# A minibinder against the flagellar protein FlbD

An aspartate in a loop of FlbD, a flagellar protein from Actinomycetes, gave this site its character: a negative charge set beside a patch of leucine and valine side chains.

Target sequence: MILVTRLNGPAFALNPDLVERADCTPDTVITLVDGTKYVIAESVPEFIELVRTYRASLISAAQRMEPTPEPVFDDDPDSDSADVTNVVPLHRKER

Starting minibinder, 88 residues: GPNYVIDEIEFDGYTIIVKRFKDGVANAYLLDDNEIKDFVHIPASEGKSLLVAGEVVEVRMNFPDEVRILRIEAEEDGSLAVEVRPAQ

Co-folded model of the target and the binder:
């Protein structure tokens, strides 16, 4: 959903995936795939930028939701220092 | 500054918006919330536009239930008066 502005001021949410075309005549008229038409205060270039920014933000957010990277082995690679390897340092694992 | 002026009225649950551009052209929109039900381009002729106080334009607007006439008058204070009546 993107936020667009009515000619009389209040914003409304528009699903850009349902948009077929935007026309400037001279107002911006959005035509949905079902033929529904809206007039918005944003220019055609501003509308294109809103859609681009929205889609870029979805890609960015999806990358942050990727599965946790494979565990990094503890940087204590010491060979078997006795007993120390059997105790997991609590504070290191938490940070 | 904006290249246009907006005037609005409510009629029978619809919003009627008249948008006037600096070149004297105007658009009248019939909206149900924000959905366009109909709109009319109002051309400017030489020396006649809704930017000129005292000018009157009548346009036909296709409401969902019937066709109505919008009588749009430019007021001395720069606003528009919009009256709605049945076309018949």
């Amino acid at each position: 959903m993107i936020l667009v502005t009515r000619l009389n001021g209040p914003a409304f949410a528009l699903n850009p995936d349902l948009v077929e075309r935007a026309d400037c005549t001279p107002d911006t008229v959005i035509t949905l795939v079902d033929g529904t038409k809206y007039v918005i205060a944003e220019s055609v270039p501003e509308f294109i930028e809103l859609v681009r920014t929205y889609r870029a933000s979805l890609i960015s957010a999806a990358q942050r939701m990727e599965p946790t990277p494979e565990p990094v082995f503890d940087d204590d690679p010491d060979s078997d220092s006795a007993d120390v390897t059997n105790v997991v340092p609590l504070h290191r694992k938490e940070r | 500054g904006p290249n246009y002026v907006i005037d609005e009225i409510e009629f029978d649950g619809y919003t009627i918006i008249v948008k006037r551009f600096k070149d004297g052209v105007a658009n009248a929109y019939l909206l149900d919330d924000n959905e366009i039900k109909d709109f009319v381009h109002i051309p400017a002729s030489e020396g006649k536009s809704l930017l000129v106080a005292g000018e009157v334009v009548e346009v036909r607007m296709n409401f969902p239930d019937e066709v109505r006439i919008l009588r749009i008058e430019a007021e001395e204070d720069g606003s528009l008066a919009v009256e709605v009546r049945p076309a018949q």

All structures here were computed rather than measured, and every verdict on binding was a prediction drawn from the modelled interface.

That aspartate, the target's D27, met binder residues K19, N27 and Y29. The binder's first two strands covered target L7 and N8, while its fourth strand paired with the target's backbone at K37. Each design was made from the best so far, the incumbent, and its mutations were kept only if it took over.

## The face of the sheet and its edges

The first design combined Y29->E and N34->V, which were predicted to impair binding severely. On binder strand 3, Y29 had lain against target L7, D27 and V39 and hydrogen-bonded to D27; the loop residue N34 had rested on target R6, F12 and Y38. The variant could not be placed reliably. A glutamate beside D27 would plausibly be repelled, though either mutation could have been responsible.

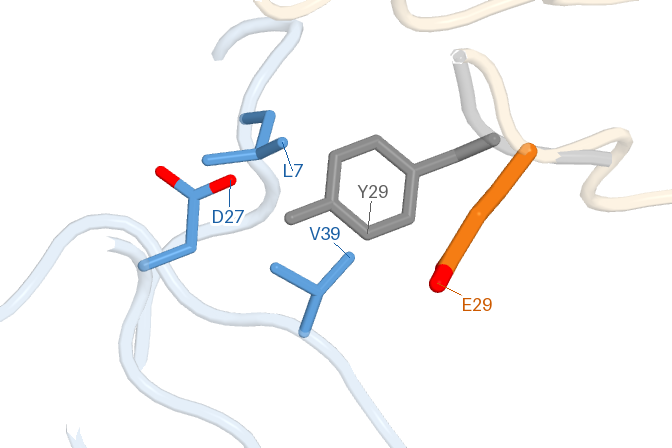
Y29->E laid onto the earlier pose near target L7, D27 and V39, with the old side chain gray, the new one orange and target residues blue. Each close-up shows one of several predicted models, with close polar atoms joined by dashes; the text goes by what most predictions agree on, which may be fewer bonds.

Compared with the incumbent, the binder carrying D7->R and K19->Y showed a large loss of predicted affinity. Binder D7, on strand 1, had made no lasting contact, whereas K19, on strand 2, had formed a salt bridge with target D27. No dependable pose emerged, and the lost charge pair was the likelier, though unproven, cause.

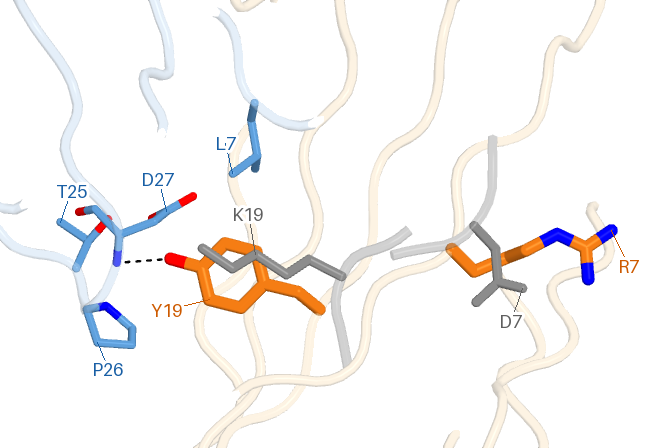
K19->Y and D7->R, with target L7, T25, P26 and D27.

With I6->V and E35->R, binding would probably have been about the same. The shorter valine on binder strand 1 only grazed target L7, while arginine on strand 4 leaned on target T36 and Y38 as the glutamate had. Binder K19 now reached L7, and binder N27 hydrogen-bonded to the backbone of target T25. The tolerated charge reversal suggested that position 35 contributed mainly through packing.

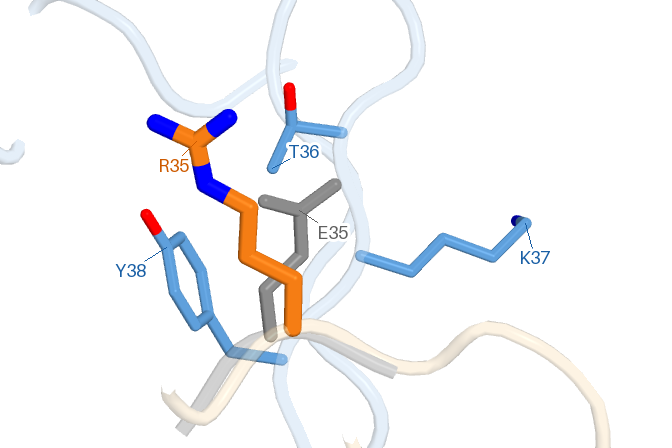
E35->R beside target T36, K37 and Y38.

Computationally, the design with I17->E and N27->I bound far less favorably than the incumbent. Binder I17, on strand 2, had covered target L7 and N8, and binder N27, on strand 3, had hydrogen-bonded to target D27. The pair put a charge against leucine and removed a polar partner from the aspartate. Either might explain why the binder's position became uncertain.

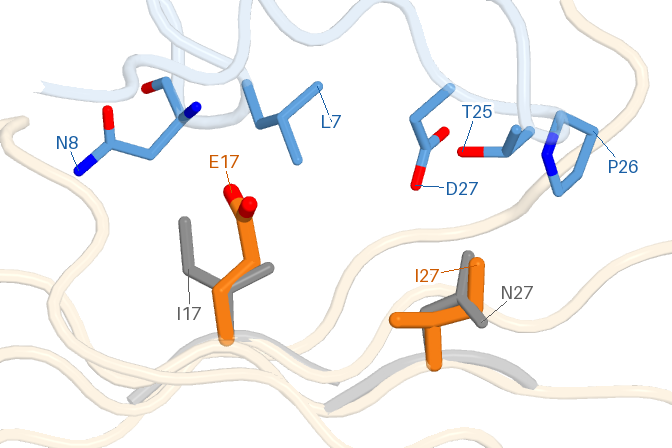
N27->I and I17->E laid onto the earlier pose, with target L7, N8, T25, P26 and D27.

Introduced together, K19->N and Y29->N greatly weakened predicted binding. Both original side chains had engaged target D27, and the tyrosine had also covered target L7 and V39. Asparagine offered neither the lysine's charge nor the ring's surface, which probably accounted for the lack of a convincing complex, although the two effects could not be separated here.

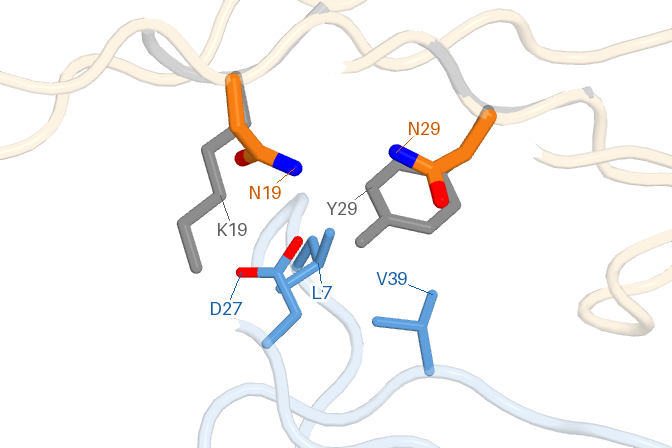
Y29->N and K19->N superposed on the earlier pose, near target L7, D27 and V39.

## Around the binder loop facing target R6 and Y38

Relative to the incumbent, N34->H brought essentially no change in predicted affinity. The histidine kept contact with target R6 and added a hydrogen bond to it, but gave up the asparagine's contacts with target F12 and Y38. The gain and the loss may have cancelled.

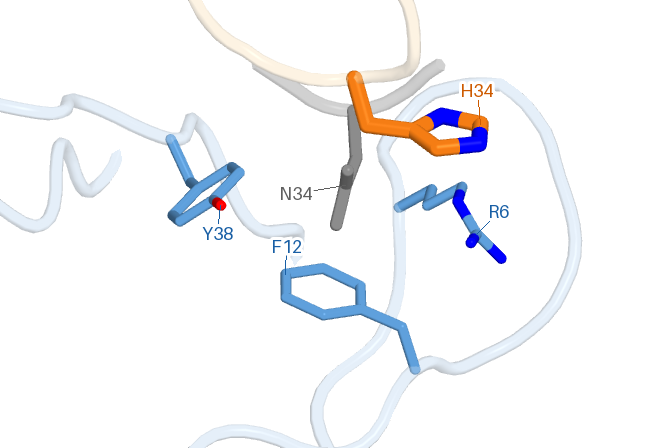
N34->H with target R6, F12 and Y38.

Making K19->E and D33->Q would probably have compromised binding badly. Each removed a salt bridge, that of binder K19 with target D27 and that of binder D33 with target R6, and no trustworthy pose remained. Setting glutamate opposite D27 seemed the harsher change, since it would turn attraction into repulsion, but it was not tried alone.

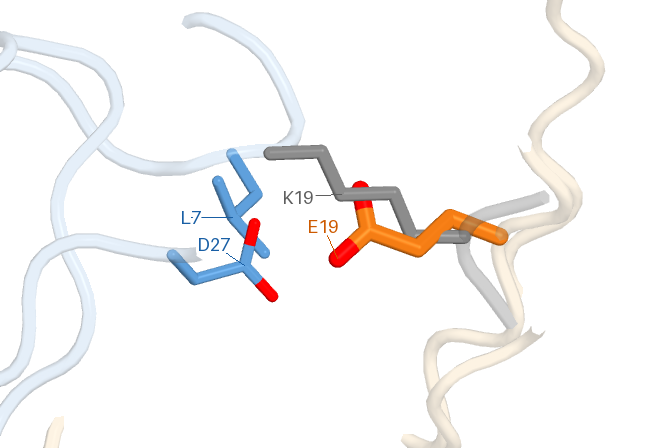
K19->E laid onto the earlier pose beside target L7 and D27.

In the calculation, the E35->D design bound less well than the incumbent. Binder E35 had lain along target T36 and Y38, and with aspartate the arrangement of the complex became doubtful. Since the charge was unchanged and arginine had been tolerated earlier, the missing methylene, and so the shorter reach, was the likely problem.

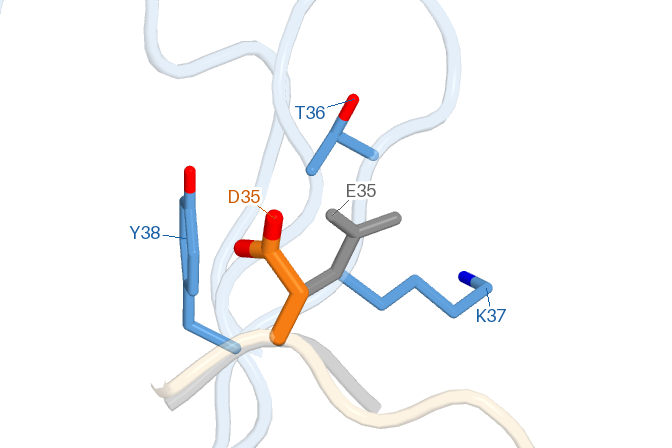
E35->D superposed on the earlier pose, with target T36, K37 and Y38.

Placed in this binder, N34->E was predicted to impair binding. A glutamate might have paired with target R6, but the asparagine it replaced had also touched the target's F12 and Y38. A carboxylate may be costly to shield from water beside those rings, though there was no reliable pose in which to check this.

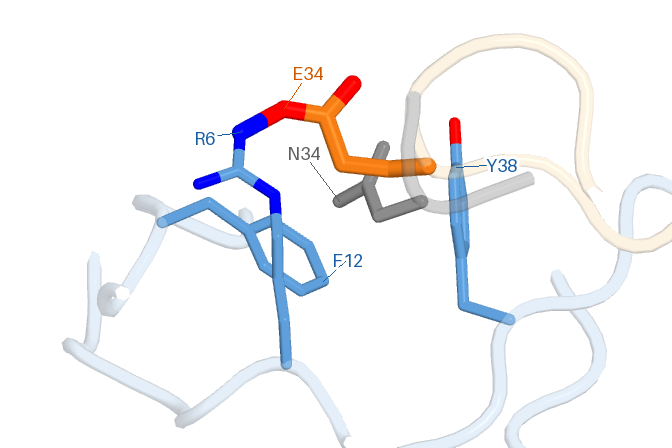
N34->E near target R6, F12 and Y38.

## Target L7 and N8 and their neighbours

Against the incumbent, the binder carrying E8->S showed a large gain in predicted affinity. Binder E8, on strand 1, had packed against target N8 and hydrogen-bonded to it, whereas serine hardly reached it. Binder N27 gained a hydrogen bond to the backbone of target T25, but that bond had appeared before without benefit, so the contacts did not explain the gain. This design became the incumbent.

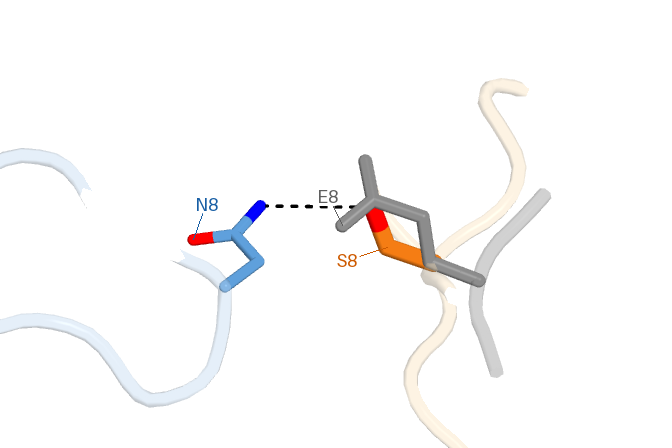
E8->S opposite target N8.

With T15->G added, binding would probably have been much poorer. Binder T15 had only brushed target N8, and glycine made no persistent contact, a small difference for such a large effect. Glycine suits β-strands poorly, so it may have loosened strand 2, which also carried binder I17 and K19.

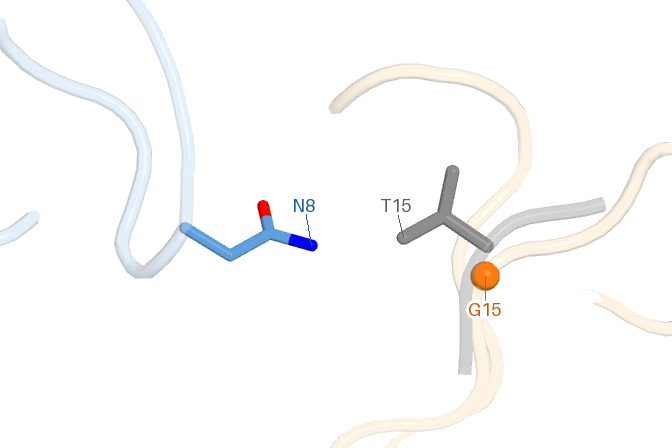
T15->G near target N8.

The design with S8->E and K19->R was computed to bind more favorably than the incumbent, and replaced it. The restored binder E8 regained its contacts with target N8, while R19 kept the salt bridge to target D27 and also lay against target L7. This sequence differed from the start only by K19->R, so the advantage over the start belonged to arginine. Its longer side chain and flat guanidinium apparently served both the acid and the leucine.

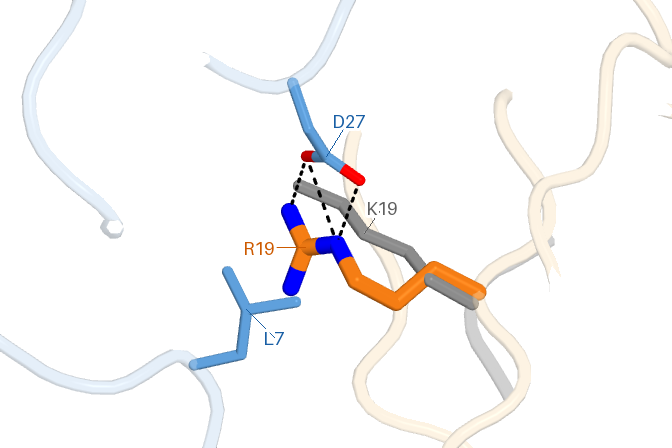
K19->R with target L7 and D27.

When introduced together, D33->E and N34->L had no appreciable effect on predicted binding. Leucine retained the loop's packing against target R6, F12 and Y38, but binder E33 did not keep the salt bridge to R6, and binder E35 slipped off Y38. Either those contacts mattered little or the leucine made up for them.

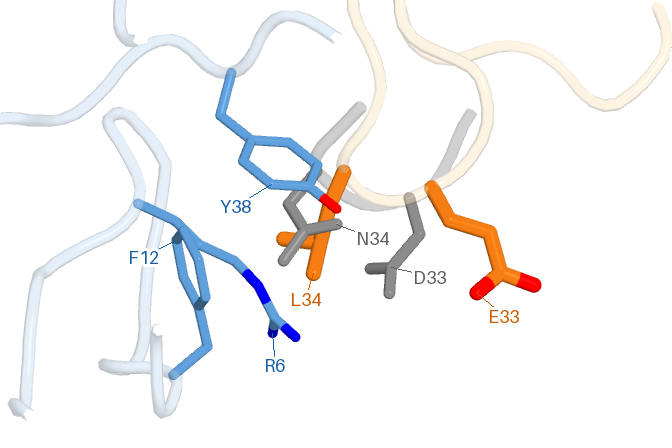
N34->L and D33->E beside target R6, F12 and Y38.

Compared with the incumbent, the E8->D binder showed about the same modelled affinity. Aspartate preserved the hydrogen bond to target N8 without the glutamate's packing, which suggested that this packing was dispensable. The incumbent kept E8.

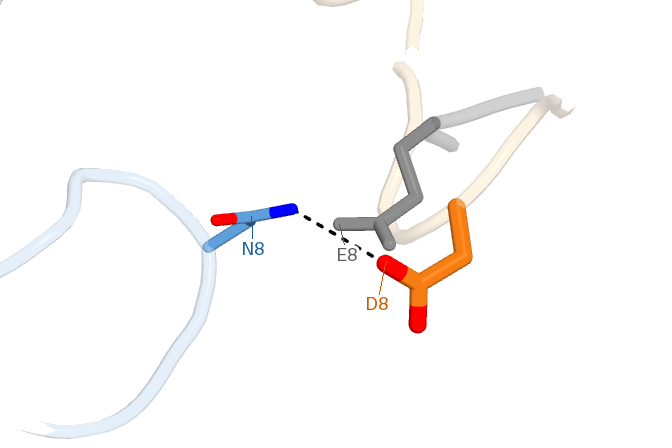
E8->D opposite target N8.

## The hydrophobic patch and its rim

Made on its own, Y29->N would probably have damaged binding severely. The binder lost the ring that had spanned target L7 and V39, along with the hydroxyl bonded to target D27, and it no longer settled into a credible pose. This time the loss could be assigned to position 29, although the roles of ring and hydroxyl remained entangled.

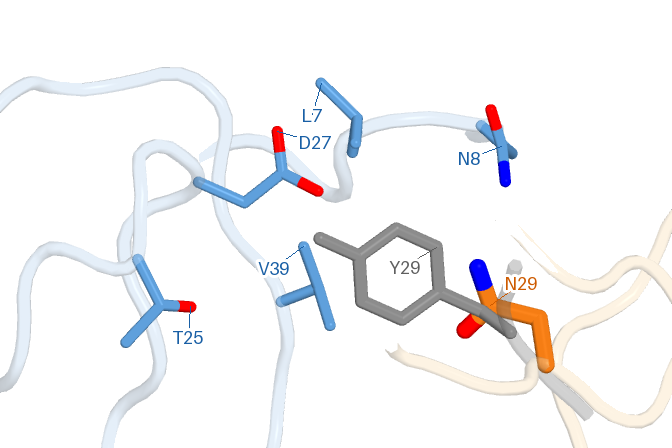
Y29->N among target L7, N8, T25, D27 and V39.

Computationally, the binder carrying F39->M and S49->R bound better than the incumbent, and both mutations were carried forward. On binder strand 4, F39 had scarcely met target T25, whereas methionine settled against target T25 and V29, perhaps because a flexible chain fitted where a rigid ring could not. Position 49, in the binder's first helix, had no stable contact before or after. The contacts pointed to methionine, but neither mutation was tested alone.

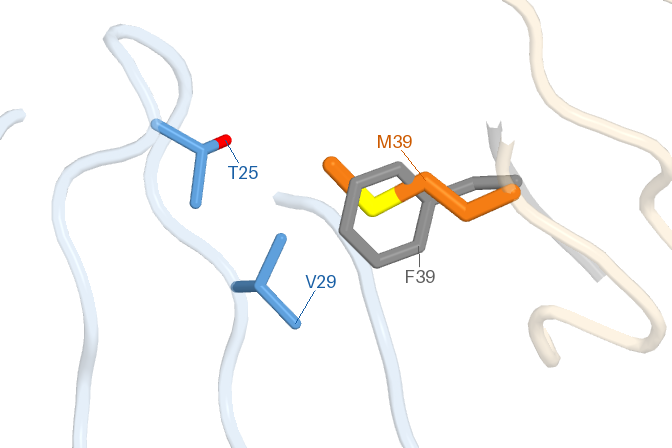
F39->M with target T25 and V29.

Introducing I36->K sharply impaired modelled binding. On binder strand 4, the lysine kept the backbone hydrogen bond to target K37 and still touched target V29, K37 and V39. It lost target Y38, however, and binder I17 came away from target L7. Strand pairing apparently could not compensate for placing a charge among valines and next to another lysine.

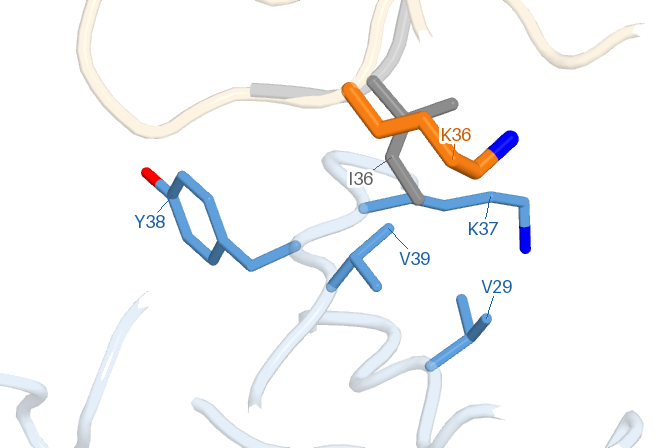
I36->K against target V29, K37, Y38 and V39.

Beside the incumbent, the I17->Q design showed a steep loss of predicted affinity. The binder's isoleucine had sat against target L7 and N8, and glutamine only skimmed them. Even an uncharged polar side chain seemed a poor substitute for a branched hydrocarbon next to that leucine.

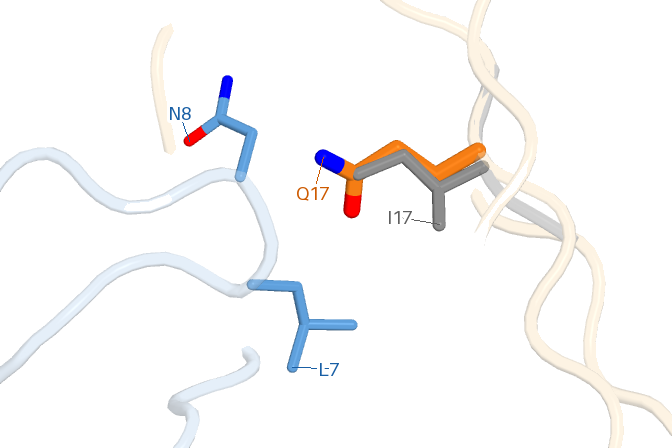
I17->Q near target L7 and N8.

Had F21->H and E35->S been adopted, binding would probably have suffered. On binder strand 2, F21 had rested on target P26 and D27; histidine kept P26 and hydrogen-bonded to D27, as binder N27 now did too. Serine at 35 held target Y38 but lost T36, and binder D33 lost its salt bridge to target R6. The shortening at 35 echoed E35->D, though the histidine may have shared the blame.

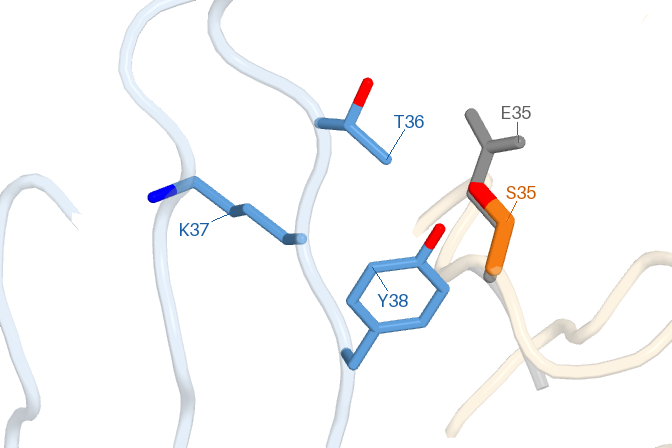
E35->S beside target T36, K37 and Y38.

## The whole interface

The best design carried K19->R, F39->M and S49->R. It was predicted to bind far better than the start, with a confidently modelled interface.

Final sequence: GPNYVIDEIEFDGYTIIVRRFKDGVANAYLLDDNEIKDMVHIPASEGKRLLVAGEVVEVRMNFPDEVRILRIEAEEDGSLAVEVRPAQ

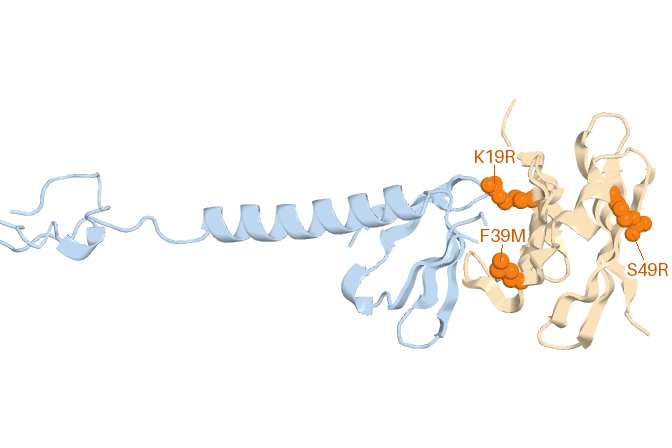
The final complex, with the target pale blue, the binder pale orange and the side chains that differ from the start as orange spheres.

The predictions favored a binder that met the target's D27 and the adjoining hydrophobic patch together. That meant arginine at binder position 19, bridging to D27 while touching target L7, and tyrosine at 29, hydrogen-bonding to D27 while covering target L7 and V39. They also favored isoleucine at binder 17, against L7, and at binder 36, where the strands paired beside target V29 and V39. Methionine at binder 39 extended the packing, although its benefit was seen only alongside R49.

The binder's margins were more permissive. Position 35 appeared to need length more than a particular charge, and position 34 accepted asparagine, histidine or, alongside D33->E, leucine. Position 8 accepted either acid, and serine was strongly favored there with K19 but never tried with R19.

The predictions argued against polar or charged replacements at binder 17 and 36, losing the tyrosine at 29, glutamate at 34, a short side chain at 35 and glycine at 15. Every design that gave up the positive charge at 19 was also predicted to bind far worse, though each carried a second mutation.